# Fitting a nanobody loop to an archaeal DNA-binding protein

The surface this nanobody covers on GF326_13730, a DNA-binding protein from Archaea, is formed by helices and a short stretch of loop. Leucine, valine and methionine side chains offer a hydrophobic patch among polar glutamines and positively charged lysines and arginines. All structures here are computer models, and all binding outcomes are predicted from them rather than measured.

Target sequence: MASDEDLSALRKRRLEELKAQRENQGQAAEAQAQAQAEAEAQKQALMRRILTPEARQRLQNVKLVRPDFASQMELQLIQLAKSGRVSLPMSDELLKKLLKQVQSQQKKRDINIRRV

Starting nanobody: EVQLLESGGGEVQPGGSLRLSCAASGFTFSNAIMSWYRQAPGKQREWVSTINSRGDTHYAESVKGRFTISRDNAKNTLYLQMSSLRAEDTAVYYCAKAVLDGDIIFPSTFWMAYWGQGTLVTVKP

Residues are numbered sequentially along each chain, without an antibody numbering scheme. The binder engages the target mainly through its third complementarity-determining region, CDR3. Each trial makes a substitution in the running best, which at first is the starting nanobody.

## Trial 1: F106V

The binder's Phe106, in CDR3, rests against the target's Leu80 and Leu98, and F106V exchanges its ring for a small branched side chain. Carrying F106V, the binder is predicted to bind far worse than the running best.

No reliable bound arrangement emerges, so there are no new contacts to inspect. Valine is hydrophobic too, but probably too short to bridge the two leucines. Phe106 stays.

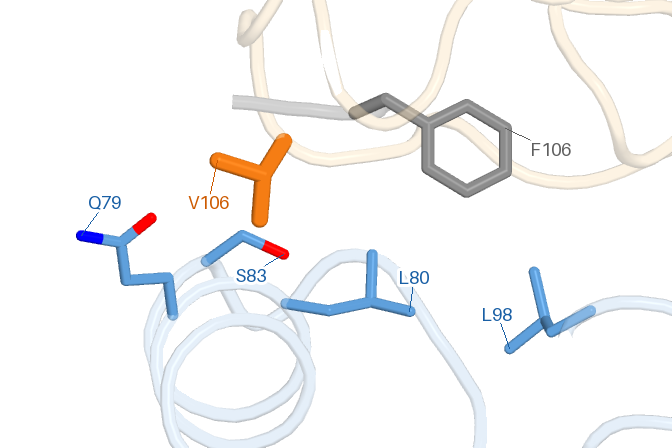
F106V near the target's Leu80 and Leu98, with the old side chain in gray, the new one in orange and target residues in blue. These views use one predicted model apiece and draw its polar contacts as dashes; the text follows the consensus of the predictions, so the two can differ.

## Trial 2: F106P

F106P puts proline in place of the same phenylalanine, between the target's Leu80 and Leu98. The predicted consequence is greatly weakened binding.

The model cannot place this variant with confidence. Proline lacks the reach of phenylalanine and also restricts the backbone. Since valine fares poorly as well, loss of the large ring is the simplest explanation for both results.

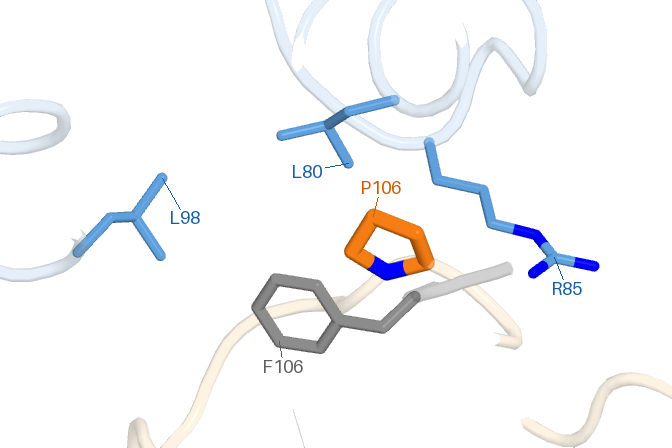
F106P with the target's Leu80, Arg85 and Leu98.

## Trial 3: W111E

Trp111 in CDR3 lies against the target's Met73, Gln76, Leu77, Leu98 and Val102, and W111E replaces it with glutamate. In this binder, W111E sharply reduces predicted binding.

The variant has no dependable position on the target. A carboxylate is costly to strip of water, and this largely hydrophobic site probably offers little in return. The tryptophan is retained.

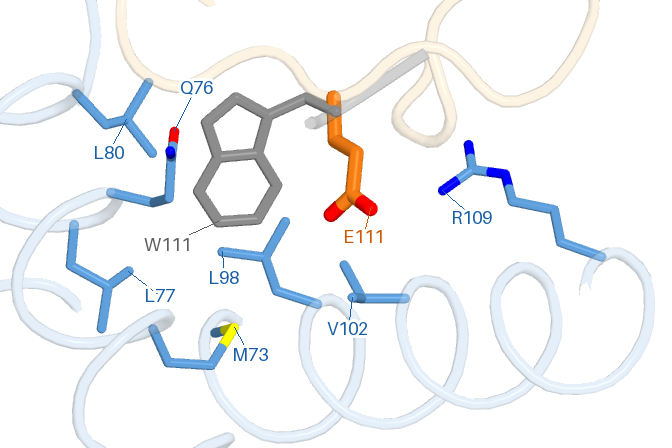
W111E laid onto the earlier design's pose, among target residues including Met73, Gln76, Leu77, Leu98 and Val102.

## Trial 4: F110H

The neighboring binder residue, Phe110, contacts the target's Gln72, Met73, Gln76 and Val102. F110H swaps one aromatic ring for another. What it does to modelled binding is weaken it severely.

The complex is too uncertain to assign contacts. Histidine is smaller and more polar than phenylalanine, which suggests that the methionine and valine need a nonpolar partner and that aromaticity alone is insufficient. Phe110 remains.

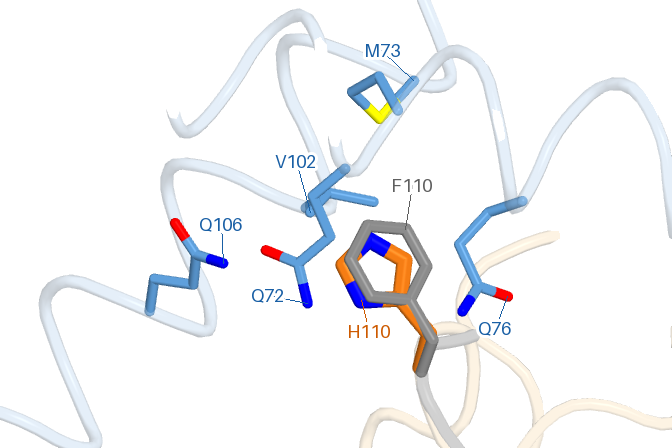
F110H laid onto the earlier design's pose, beside the target's Gln72, Met73, Gln76 and Val102.

## Trial 5: P107A

Pro107 in CDR3 sits against the target's Gln79 and Leu80, and P107A reduces its ring to a methyl group. Carrying P107A, the binder is expected to bind much like the running best.

Ala107 gives up those contacts and only grazes the target's Ser83. Apparently neither the packing nor the rigidity of proline is essential here: a residue can touch the target without contributing much. With no clear gain, the starting nanobody remains the running best.

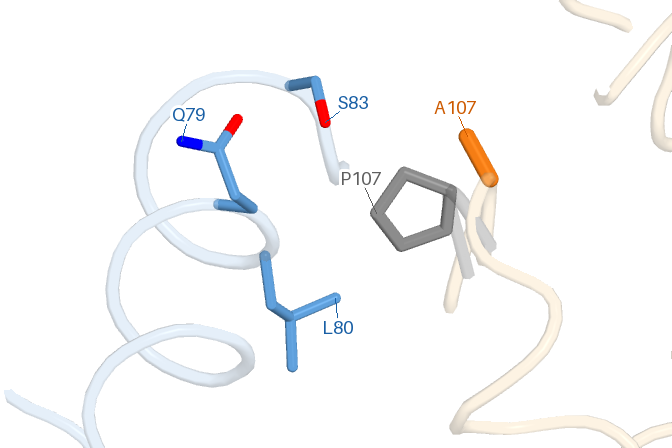
P107A with the target's Gln79, Leu80 and Ser83.

## Trial 6: L100I

Leu100, early in CDR3, meets the target's Lys97 and Leu98. L100I keeps the side chain's size but moves its branch next to the backbone. The computed consequence is strengthened binding, and this variant becomes the running best.

Ile100 touches the same two residues, so the contacts do not explain the gain. Isoleucine may fit the helix surface more closely or help hold the loop in a suitable shape.

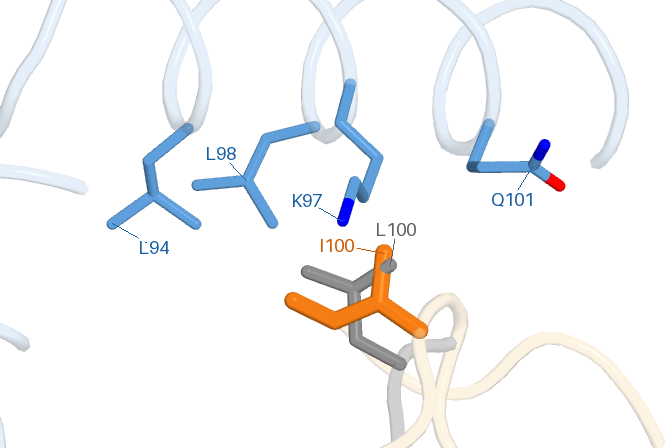
L100I with the target's Leu94, Lys97, Leu98 and Gln101.

## Trial 7: W111I

With Ile100 in place, W111I replaces the binder tryptophan that contacts the target's Met73, Gln76, Leu77, Leu98 and Val102. In this binder, W111I reduces predicted binding and is not kept.

The nanobody settles into a different pose. Ile111 still meets Met73, Gln76, Leu77 and Leu98 and forms a backbone hydrogen bond to Gln76, but no longer reaches Val102. The new bond seemingly cannot make up for the loss of tryptophan's broad surface, though the shifted pose makes a single cause hard to isolate.

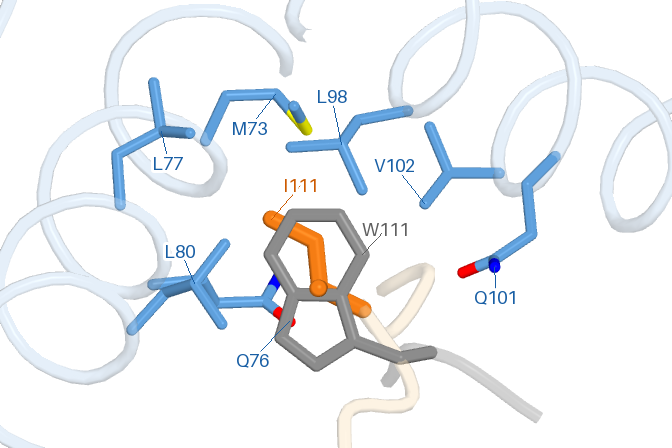
W111I among target residues including Met73, Gln76, Leu77, Leu98 and Val102.

## Trial 8: I100G

I100G removes the side chain that the binder's Ile100 sets against the target's Lys97 and Leu98. What this does to computed binding is weaken it greatly.

No trustworthy pose is found. Glycine offers no side chain to cover the leucine or the hydrocarbon stem of the lysine, and it may also loosen the loop. Ile100 is carried forward.

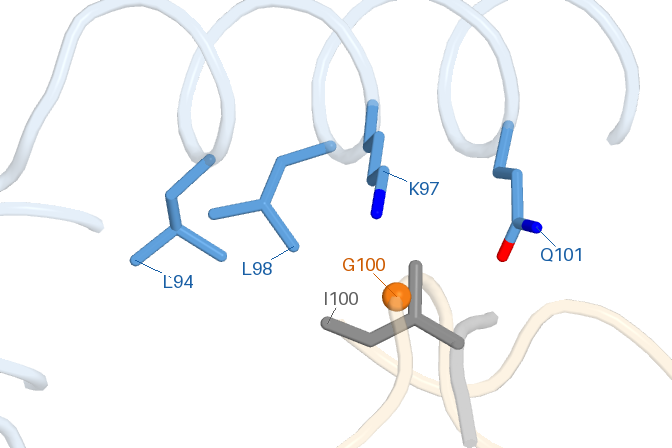
I100G with the target's Leu94, Lys97, Leu98 and Gln101.

## Trial 9: Y114A

Tyr114, at the end of CDR3, only brushes the target's Gln105 and Lys108. Y114A trims away its ring. Carrying Y114A, the binder is predicted to bind about as well as the running best.

Ala114 makes no consistent contact with the target. The position appears peripheral, so removing even a large side chain costs little. The running best keeps its tyrosine.

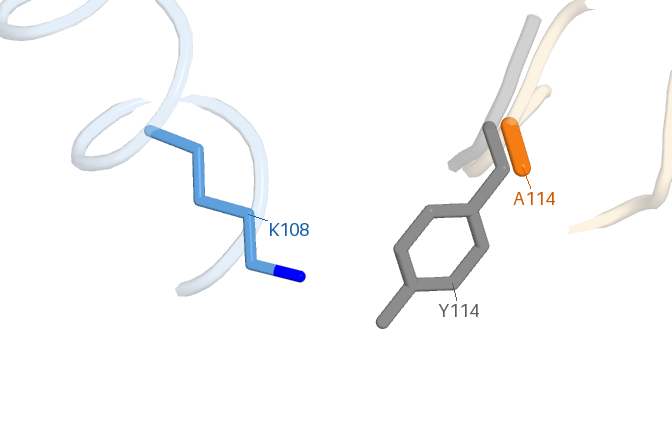
Y114A beside the target's Lys108.

## Trial 10: I105Y

Ile105 in CDR3 leans on Arg85, a loop residue of the target. I105Y introduces a larger, aromatic side chain. The predicted consequence is much weaker binding.

The model yields no convincing complex. Tyrosine often stacks well with arginine, but only when there is room to align the ring. This site may instead need the compact shape of isoleucine, which stays.

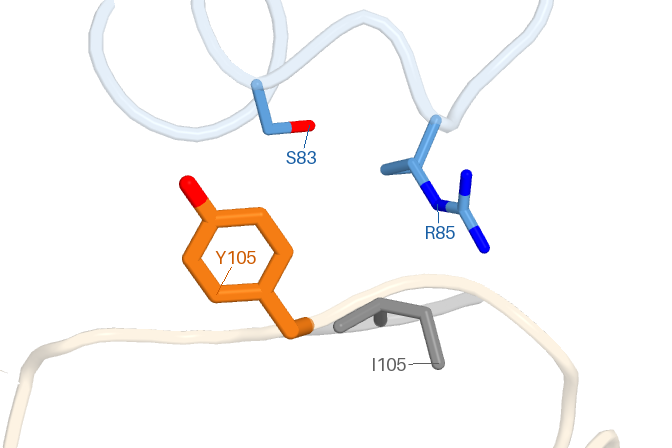
I105Y with the target's Ser83 and Arg85.

## Trial 11: W111L

W111L places leucine where the binder's Trp111 spans the target's Met73, Gln76, Leu77, Leu98 and Val102. In this binder, W111L drastically reduces modelled binding.

Where the variant would sit is unclear. Leucine suits the patch chemically but, like isoleucine, probably fills too little of it. The contacts cannot say why leucine fares worse than its isomer. The running best is unchanged.

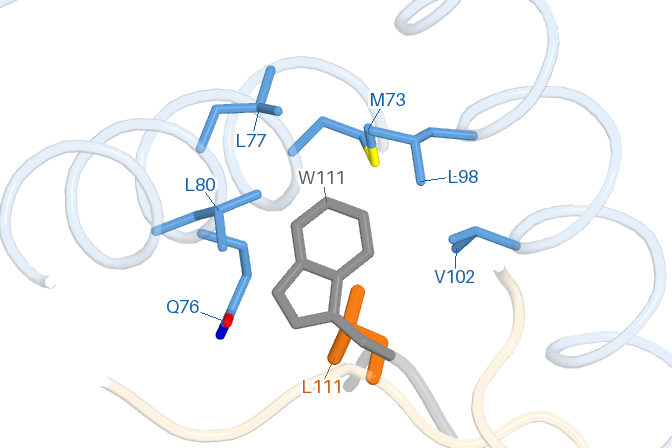
W111L laid onto the earlier design's pose, with the target's Met73, Gln76, Leu77, Leu80, Leu98 and Val102.

## Trial 12: Y114H

Y114H puts a smaller polar ring in place of the binder's Tyr114, which lightly touches the target's Gln105 and Lys108. What Y114H does to predicted binding is leave it about as it is.

His114 keeps only a faint contact with Gln105. Together with the alanine variant, this points to a tolerant position at the rim of the interface. The substitution is not adopted.

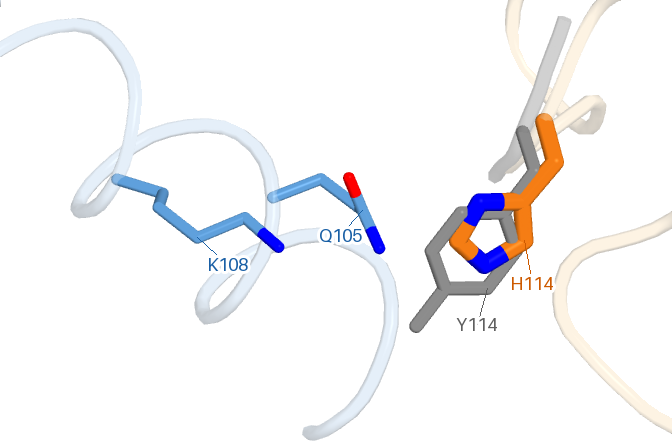
Y114H with the target's Gln105 and Lys108.

## Trial 13: I105Q

I105Q replaces the binder's Ile105, next to the target's Arg85, with a flexible polar residue. Carrying I105Q, the binder is expected to bind far worse than the running best.

Its placement on the target is unresolved. Although glutamine could in principle accept a hydrogen bond from arginine, the outcome suggests that nonpolar packing, perhaps along the arginine's stem, matters more. Ile105 is retained.

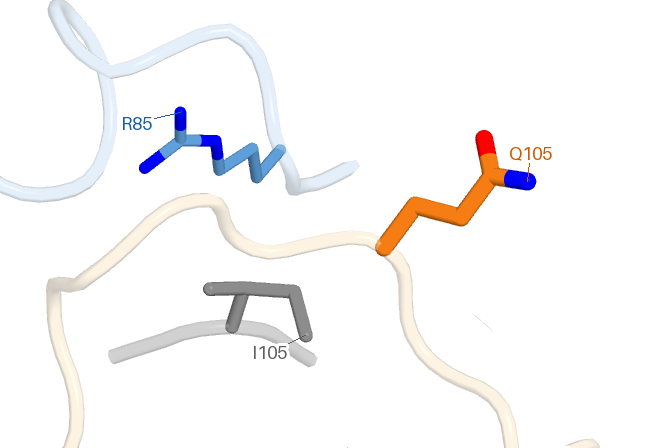
I105Q laid onto the earlier design's pose, beside the target's Arg85.

## Trial 14: I105L

I105L changes only the branching of the binder side chain that rests on the target's Arg85. The computed consequence is weakened binding, so isoleucine stays.

Leu105 still contacts Arg85, but the binder's Pro107 loses its packing against the target's Gln79 and Leu80. P107A gave up those contacts at little cost, so their loss here may be a sign of a wider change in how the loop sits. All three replacements at position 105 fit a need for both the hydrophobicity and the shape of isoleucine.

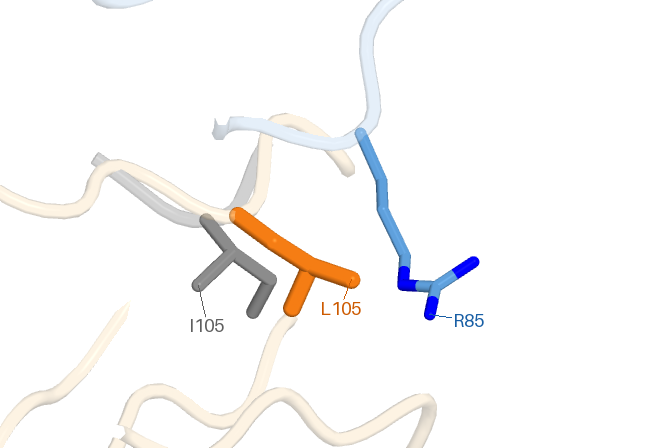
I105L beside the target's Arg85.

## Trial 15: H58A

His58, in the binder's CDR2, also lies against the target's Arg85 in the running best. H58A shortens it to alanine. In this binder, H58A boosts predicted binding, and it joins L100I in the running best.

Ala58 scarcely reaches Arg85, showing that less contact can be favorable. The histidine may have crowded the arginine or limited its access to water, although the contacts alone do not establish this.

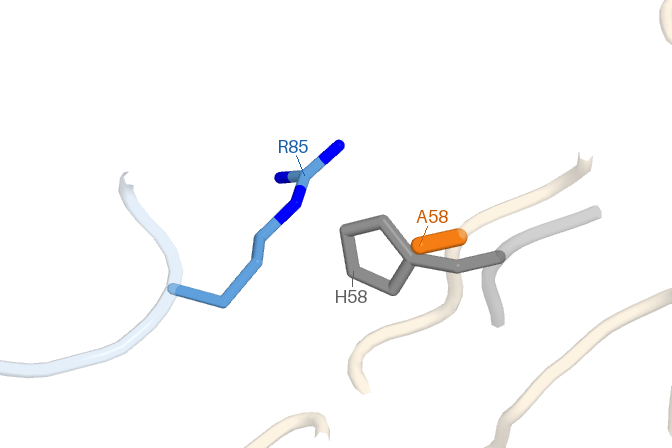
H58A beside the target's Arg85.

## Trial 16: W111L

W111L is now made in the design carrying Ala58, again removing the ring that contacts the target's Met73, Gln76, Leu77, Leu98 and Val102. What it does to predicted binding is weaken it severely.

As before, no reliable pose results. The gain in CDR2 does not appear to relieve the need for a large side chain here, and Trp111 stays.

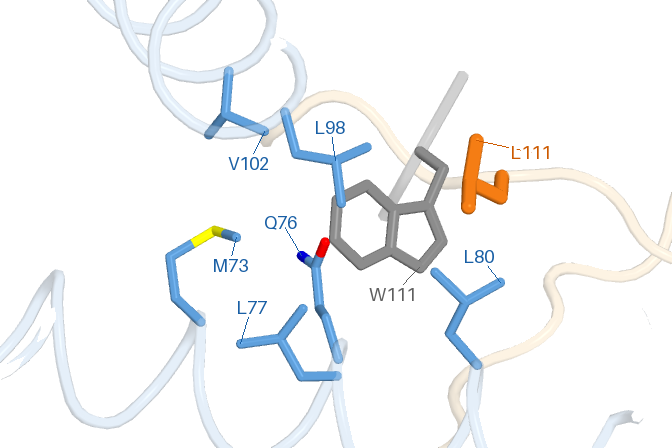
W111L with the target's Met73, Gln76, Leu77, Leu80, Leu98 and Val102.

## What this target wants from a binder

The best design overall carries H58A/L100I. It is predicted to bind far better than the starting nanobody, with moderate confidence in the modelled interface.

Final nanobody: EVQLLESGGGEVQPGGSLRLSCAASGFTFSNAIMSWYRQAPGKQREWVSTINSRGDTAYAESVKGRFTISRDNAKNTLYLQMSSLRAEDTAVYYCAKAVIDGDIIFPSTFWMAYWGQGTLVTVKP

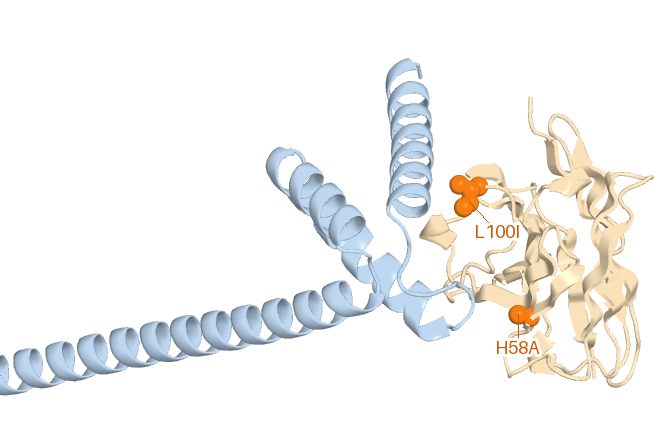
The final complex, with the target in pale blue, the binder in pale orange and the H58A/L100I side chains as orange spheres.

The predictions favor large hydrophobic rings in CDR3 against the target's helices: Phe106 on Leu80 and Leu98, Phe110 by Met73 and Val102, and Trp111 across Met73, Leu77, Leu98 and Val102. They also favor isoleucine at binder position 100, against the target's Lys97, Leu98 and Gln101. Around the target's Arg85, they prefer isoleucine at binder position 105 and alanine over histidine at 58.

The binder's Val99, Ile104 and Ala113 add packing, and its Ser108 hydrogen-bonds to the target's Gln76, but their importance is untested. Binder positions 107 and 114 tolerate the substitutions tried, although Tyr114 forms a hydrogen bond to the target's Lys108 in the final model.

The predictions argue against smaller or more polar residues at binder positions 106, 110 and 111, against glycine at 100, and against a bulkier, polar or differently branched side chain at 105.